Q: What are the starting molecules, and how do they sit together?
The target, chorismate mutase from Hyphomicrobiales: MSAVDPALAAARVEIDAIDDRIVDHLVERVAVVRRVVGIKQAAGIPALLPDRVEEVVARVCDRACAKGIPPDLAEEVWRTIIAWTVRFEESQLDAKE
The binder, a nanobody numbered sequentially along its chain: QVQLQESGGGLVQAGGSLRLSCAASGRTSGIYSFAWFRQTPGKEREFVAAIYLSDDDTLYADSVKGRLTISRGNAKNTVSLQMNVLKPDDTAVYYCAARSIRGGRRFTYWGQGTQVTVSS

A: All structures and effects here are computed, with outcomes judged at the modelled interface rather than measured. The nanobody lies along a helical, highly charged surface. In CDR2, its Y52 rests on target R59 and hydrogen-bonds to target D62, its S54 hydrogen-bonds to target E55 and R59, and its D55 and D57 form salt bridges with R59. Binder L59 covers target D62, R63 and A66. In CDR3, R99 pairs with target D62, and R105 with target D72 and E75. Y32 in CDR1 meets target A58.

Q: Do the binder mutations Y52M, D55A, R99K and R105Q together weaken binding?

A: Yes, predicted binding falls sharply. No reliable pose emerges. The variant alters the binder's partners for target R59, D62, D72 and E75 all at once, so no single mutation can be blamed.

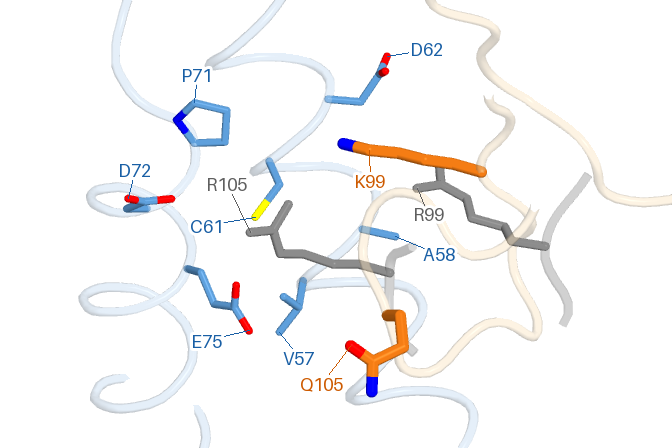
R105Q and R99K near target C61, D62, D72 and E75, with old side chains gray, new ones orange and target residues blue. Here and below, any dashes link polar atoms that lie close in one sampled model; only those that persist from model to model count as bonds in the text.

Q: Does G103R hurt binding?

A: No, predicted binding is essentially unchanged. Neither glycine nor arginine at this CDR3 position keeps hold of the target. The starting sequence remains the working design.

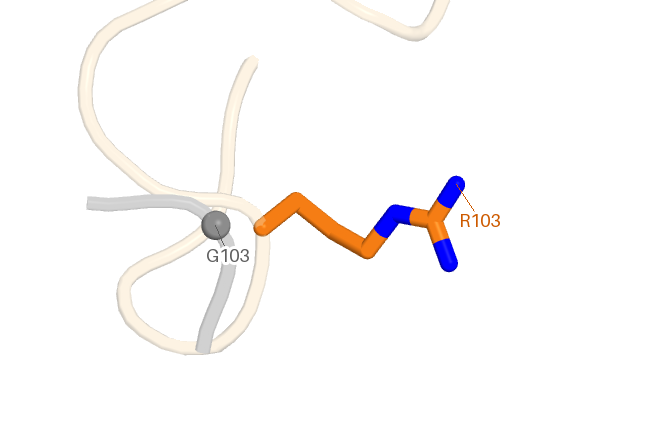
G103R, with no target residue close enough to draw.

Q: Would a variant with D55E and R99Y outcompete the working design?

A: No, it is predicted to lose badly. Its placement becomes uncertain. Tyrosine cannot replace binder R99's salt bridge to target D62, and glutamate moves the charge that met target R59 farther out. Either could matter.

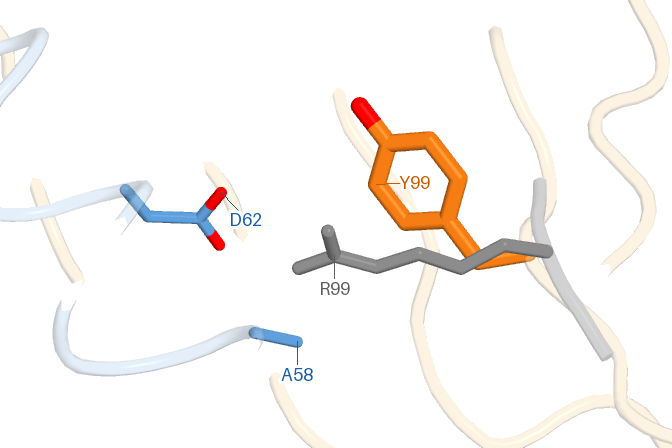
R99Y laid onto the earlier pose, beside target A58 and D62.

Q: Does L59H weaken binding?

A: Yes, greatly, the prediction says. This CDR2 leucine lay against target D62, R63 and A66, and histidine alone leaves no dependable pose. The patch probably wants a nonpolar side chain against the alanine and the carbon stems of its charged neighbours.

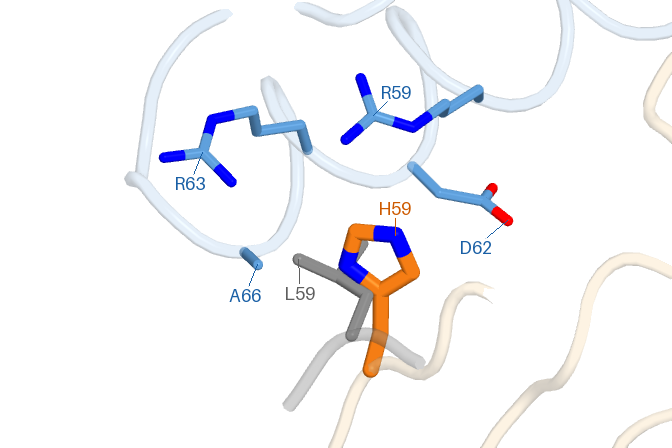
L59H beside target R59, D62, R63 and A66.

Q: Do S54H and I101R hurt binding?

A: Yes, they are expected to hurt it. Binder S54 hydrogen-bonded to target E55 and R59, while I101 only grazed target D51 and E54. The variant has no clear pose. Both replacements are bulkier, so crowding is possible but unconfirmed.

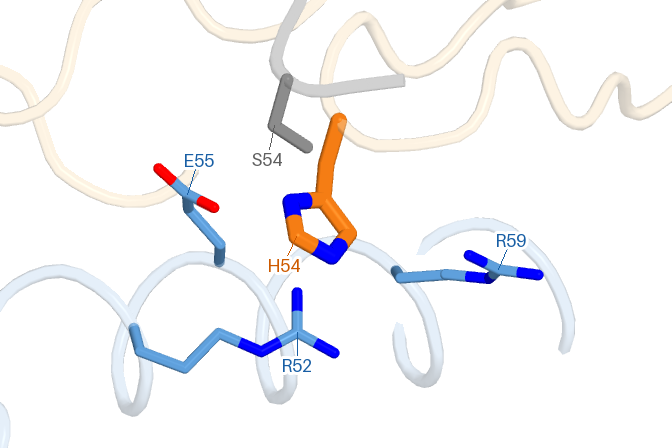
S54H near target R52, E55 and R59.

Q: Would a variant with R102K and F107L outcompete the working design?

A: Yes, plausibly it would, by the prediction. Binder K102 brushes target D51, where arginine had no lasting contact, and L107 gives up phenylalanine's faint touch on target D62. Binder I101 now lies against target E54 and E55, and the G104 backbone hydrogen-bonds to target D51. Binder S54 loses its hydrogen bonds, but D55 escapes the like charge of target E55. The benefit may come from CDR3 settling differently. This becomes the working design.

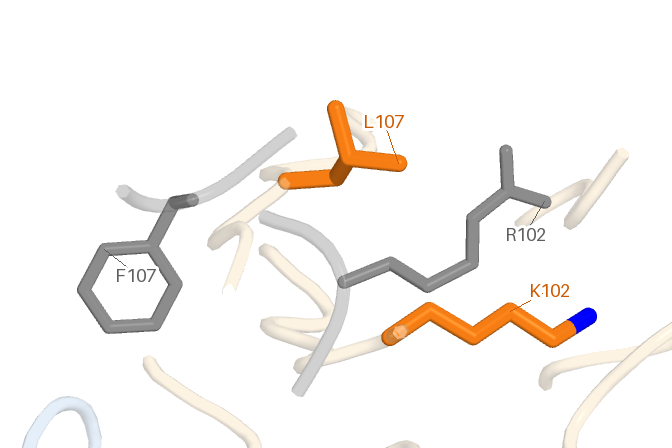
R102K and F107L, with the old binder laid onto the new pose and no target residue in drawing range.

Q: Does R105A weaken binding?

A: Yes, in the prediction it does. In the working design, binder R105 no longer has a stable target contact, and alanine makes none either. The contacts don't explain the loss.

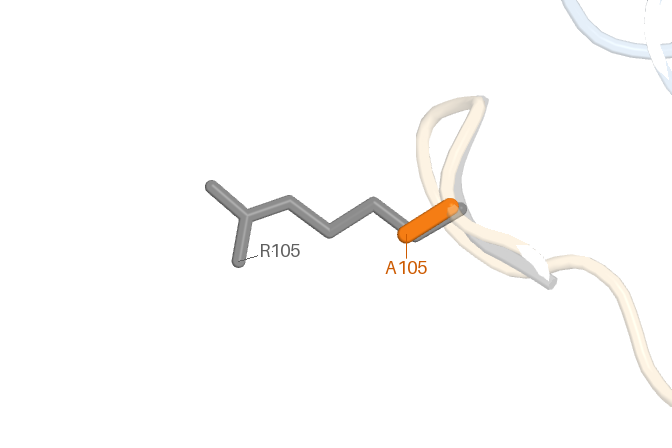
R105A, with no target residue near enough to show.

Q: Does Y32F hurt binding?

A: No, it is predicted to help. Both rings lie on target E55 and A58, so the hydroxyl seems dispensable, and a less polar ring may suit the alanine better. Framework F47 of the binder gains contact with target D62 and C65, and binder S54 regains its hydrogen bond to target E55. Y32F joins the working design.

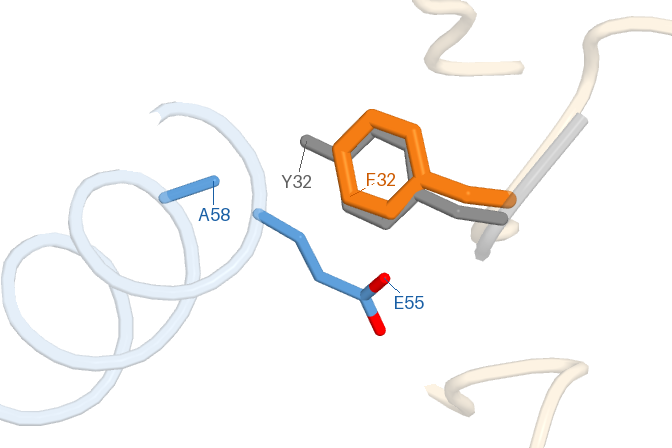
Y32F beside target E55 and A58.

Q: Would a variant with K102E, G103Y, L107Y and T108S outcompete the working design?

A: No, the prediction has it losing. Binder Y107 touches and hydrogen-bonds to target D62, while the other new side chains hold nothing. Binder Y52 and R99 gain contacts too. However, binder I101 leaves target E55, R106 stops resting on target E54, and a framework backbone hydrogen bond to target A66 disappears. The gains apparently don't cover the losses.

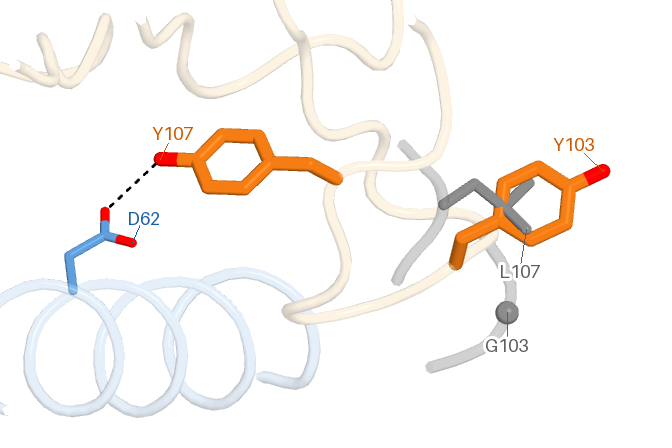
L107Y and G103Y with target D62, the old binder laid onto the new pose.

Q: Do Y52H, S54Q, I101D and G104K weaken binding?

A: Yes, severely, as modelled. No convincing pose remains. The mutations alter two CDR2 hydrogen-bonding residues and the glycine whose backbone met target D51. They also put a negative charge where binder I101 lay among target D51, E54 and E55, which could cause repulsion.

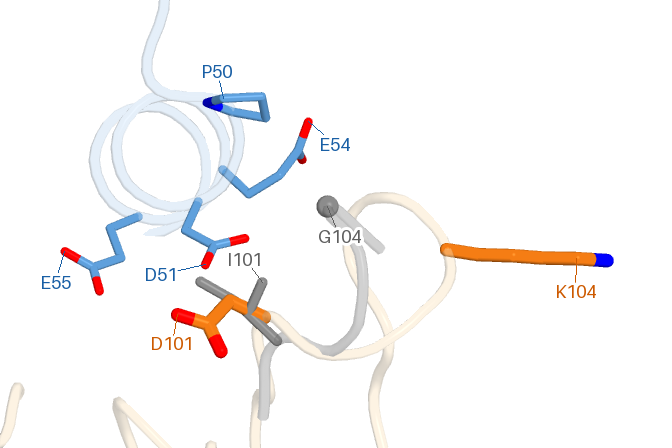
I101D and G104K near target P50, D51, E54 and E55.

Q: Do F34Y, S100D, R105A and R106K hurt binding?

A: No, together they are predicted to help. Binder A105 now nestles against target V57 and A58, its backbone hydrogen-bonding to target E54, and binder R99 gains contact with A58. K106 gives up arginine's salt bridge to target E54, but also its closeness to the positive target R79. Y34 and D100 make no lasting contact, and binder I101 leaves target E54 and E55. R105A alone was unfavorable earlier, so its value seems to depend on the surrounding sequence. All four enter the working design.

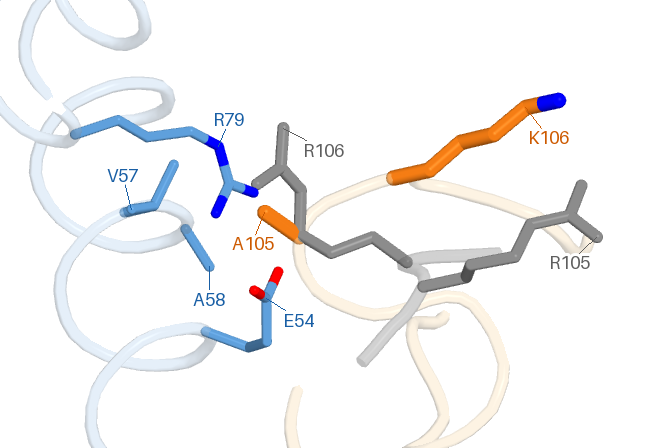
R106K and R105A near target E54, V57, A58 and R79, the old binder laid onto the new pose.

Q: Would a variant with F32L, S54G, D55S and L59H outcompete the working design?

A: No, it is expected to fall far behind. The pose cannot be trusted. The binder loses its ring on target A58, a hydroxyl for target E55 and a charge for target R59. L59H was already damaging alone and may be enough.

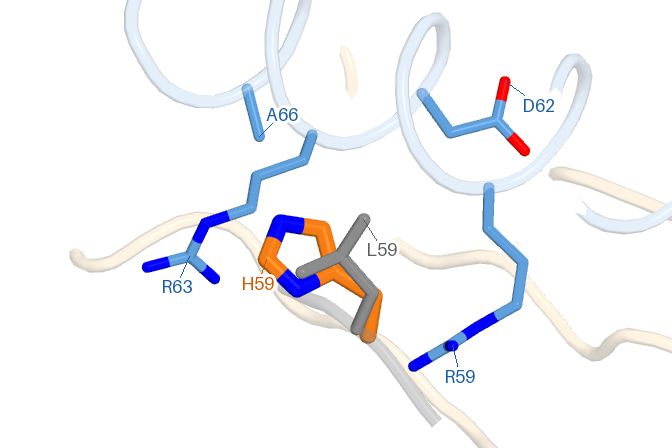
L59H among target R59, D62, R63 and A66.

Q: Do K102A and G103R weaken binding?

A: No, predicted binding looks unaffected. Neither position holds the target before or after. Binder F32 and I101 pick up contact with target E54 to no clear benefit, and the working design stays.

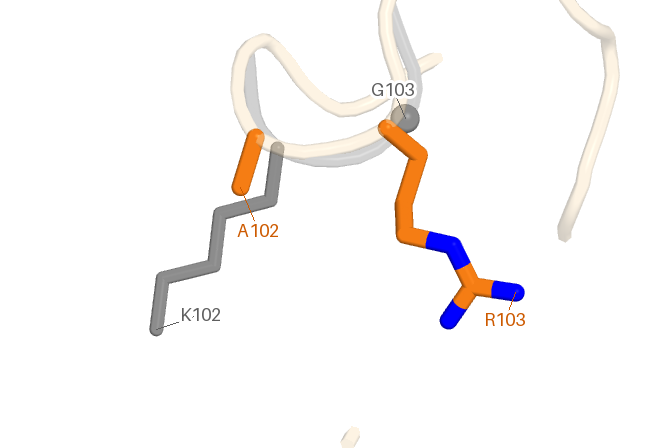
K102A and G103R, with no target residue within drawing distance.

Q: Does K102A alone hurt binding?

A: No, computed binding is about the same. Neither side chain engages the target, so this charge appears dispensable. The working design keeps its lysine.

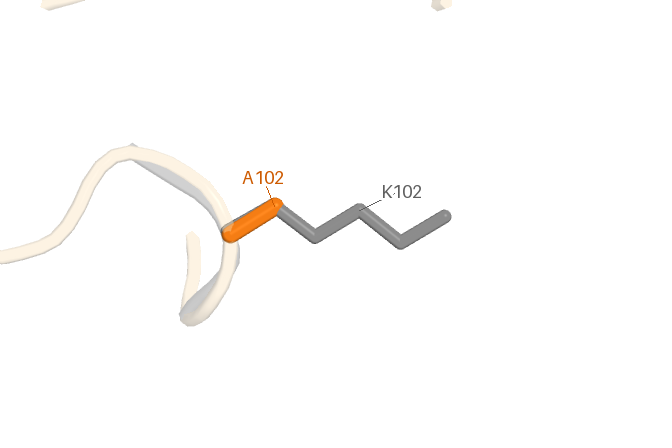
K102A, with no target residue close enough to appear.

Q: Would a variant with F32E, Y52G, S54A and G104A outcompete the working design?

A: No, it is predicted to lose by a wide margin. It finds no credible pose. The binder sheds its rings on target A58 and R59 and its hydrogen bonds from positions 52 and 54, while putting glutamate near target E55. Their separate effects are unknown.

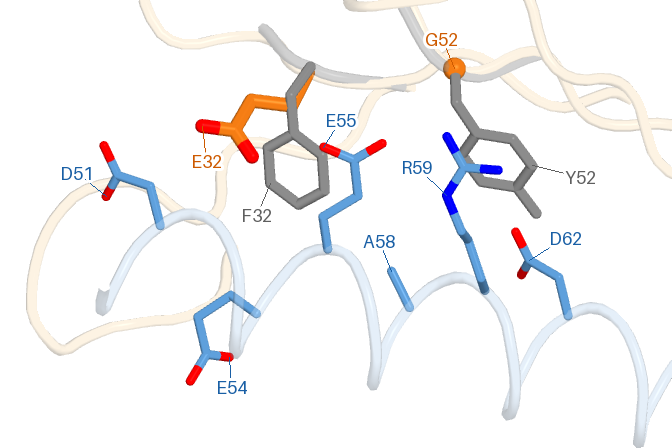
Y52G and F32E laid onto the earlier pose, near target E54, E55, A58, R59 and D62.

Q: Do S54G and A105R weaken binding?

A: Yes, predicted binding drops steeply. The pose shifts, and neither new residue holds the target. Binder S54's hydrogen bond to target E55 is gone, as are A105's contacts with target E54, V57 and A58 and R99's with A58. Arginine served at 105 earlier, but may not fit this arrangement of the loop.

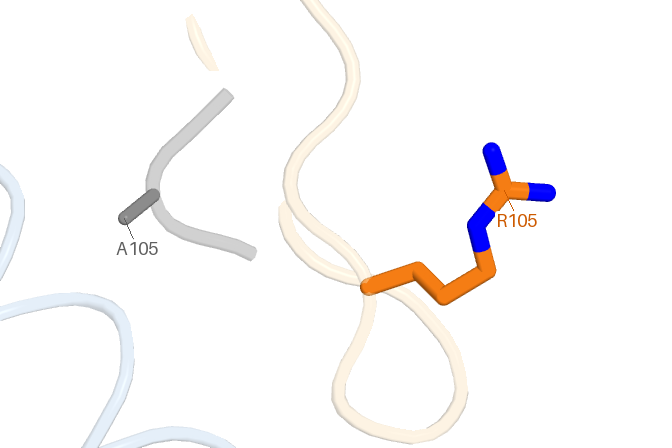
A105R, with the old binder laid onto the new pose and no target residue near enough to draw.

Q: Do F32M and A105F hurt binding?

A: Yes, heavily, according to the prediction. Binder M32 still meets target E55 and A58. F105 touches target A58 and C61, but lacks alanine's contact with target V57 and its backbone bond to E54. The larger ring may push the loop away, though losing the ring at 32 could also count.

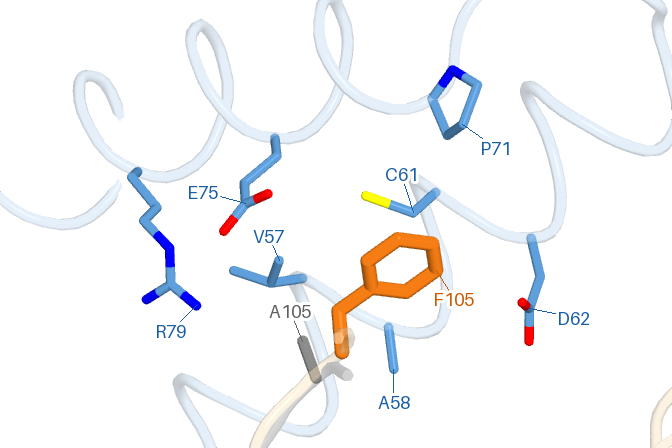
A105F near target V57, A58, C61, E75 and R79.

Q: Which design comes out best overall?

A: The one carrying Y32F, F34Y, S100D, R102K, R105A, R106K and F107L. It is predicted to bind far better than the start, with moderate confidence in the interface.
Its sequence: QVQLQESGGGLVQAGGSLRLSCAASGRTSGIFSYAWFRQTPGKEREFVAAIYLSDDDTLYADSVKGRLTISRGNAKNTVSLQMNVLKPDDTAVYYCAARDIKGGAKLTYWGQGTQVTVSS

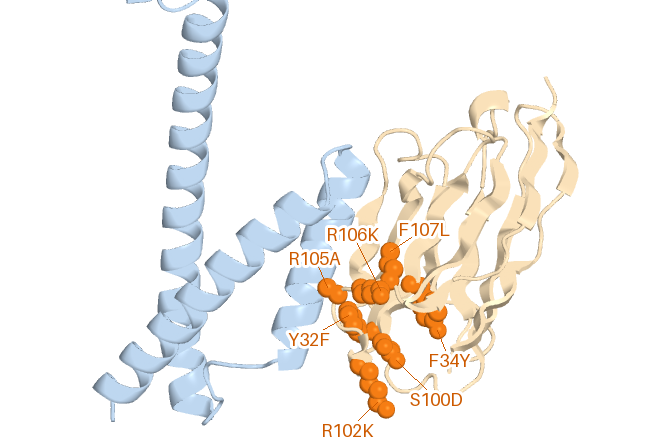
The final complex, with the target pale blue, the binder pale orange and side chains that differ from the start as orange spheres.

Q: What does this target want from a binder?

A: The predictions favor nonpolar cover for the helix's small residues: binder F32 on target A58, F47 on C65 and A66, and L59 beside A66. Single mutations support phenylalanine over tyrosine at 32 and leucine over histidine at 59. In the final loop, they favor a small residue at 105, against target V57 and A58 with its backbone reaching E54.

They also favor keeping partners for the target's charges: binder D55, D57 and Y52 for R59; R99 and Y52 for D62; S54 for E55; and the binder's own D62 for K67. That evidence is less direct, since these positions change only in combinations or not at all.

Binder positions 102 and 103 show some tolerance. The predictions argue against histidine at 59 and, more tentatively, against bulk at 105 in the final loop, acidic side chains facing target D51, E54 and E55, and replacing several polar anchors at once.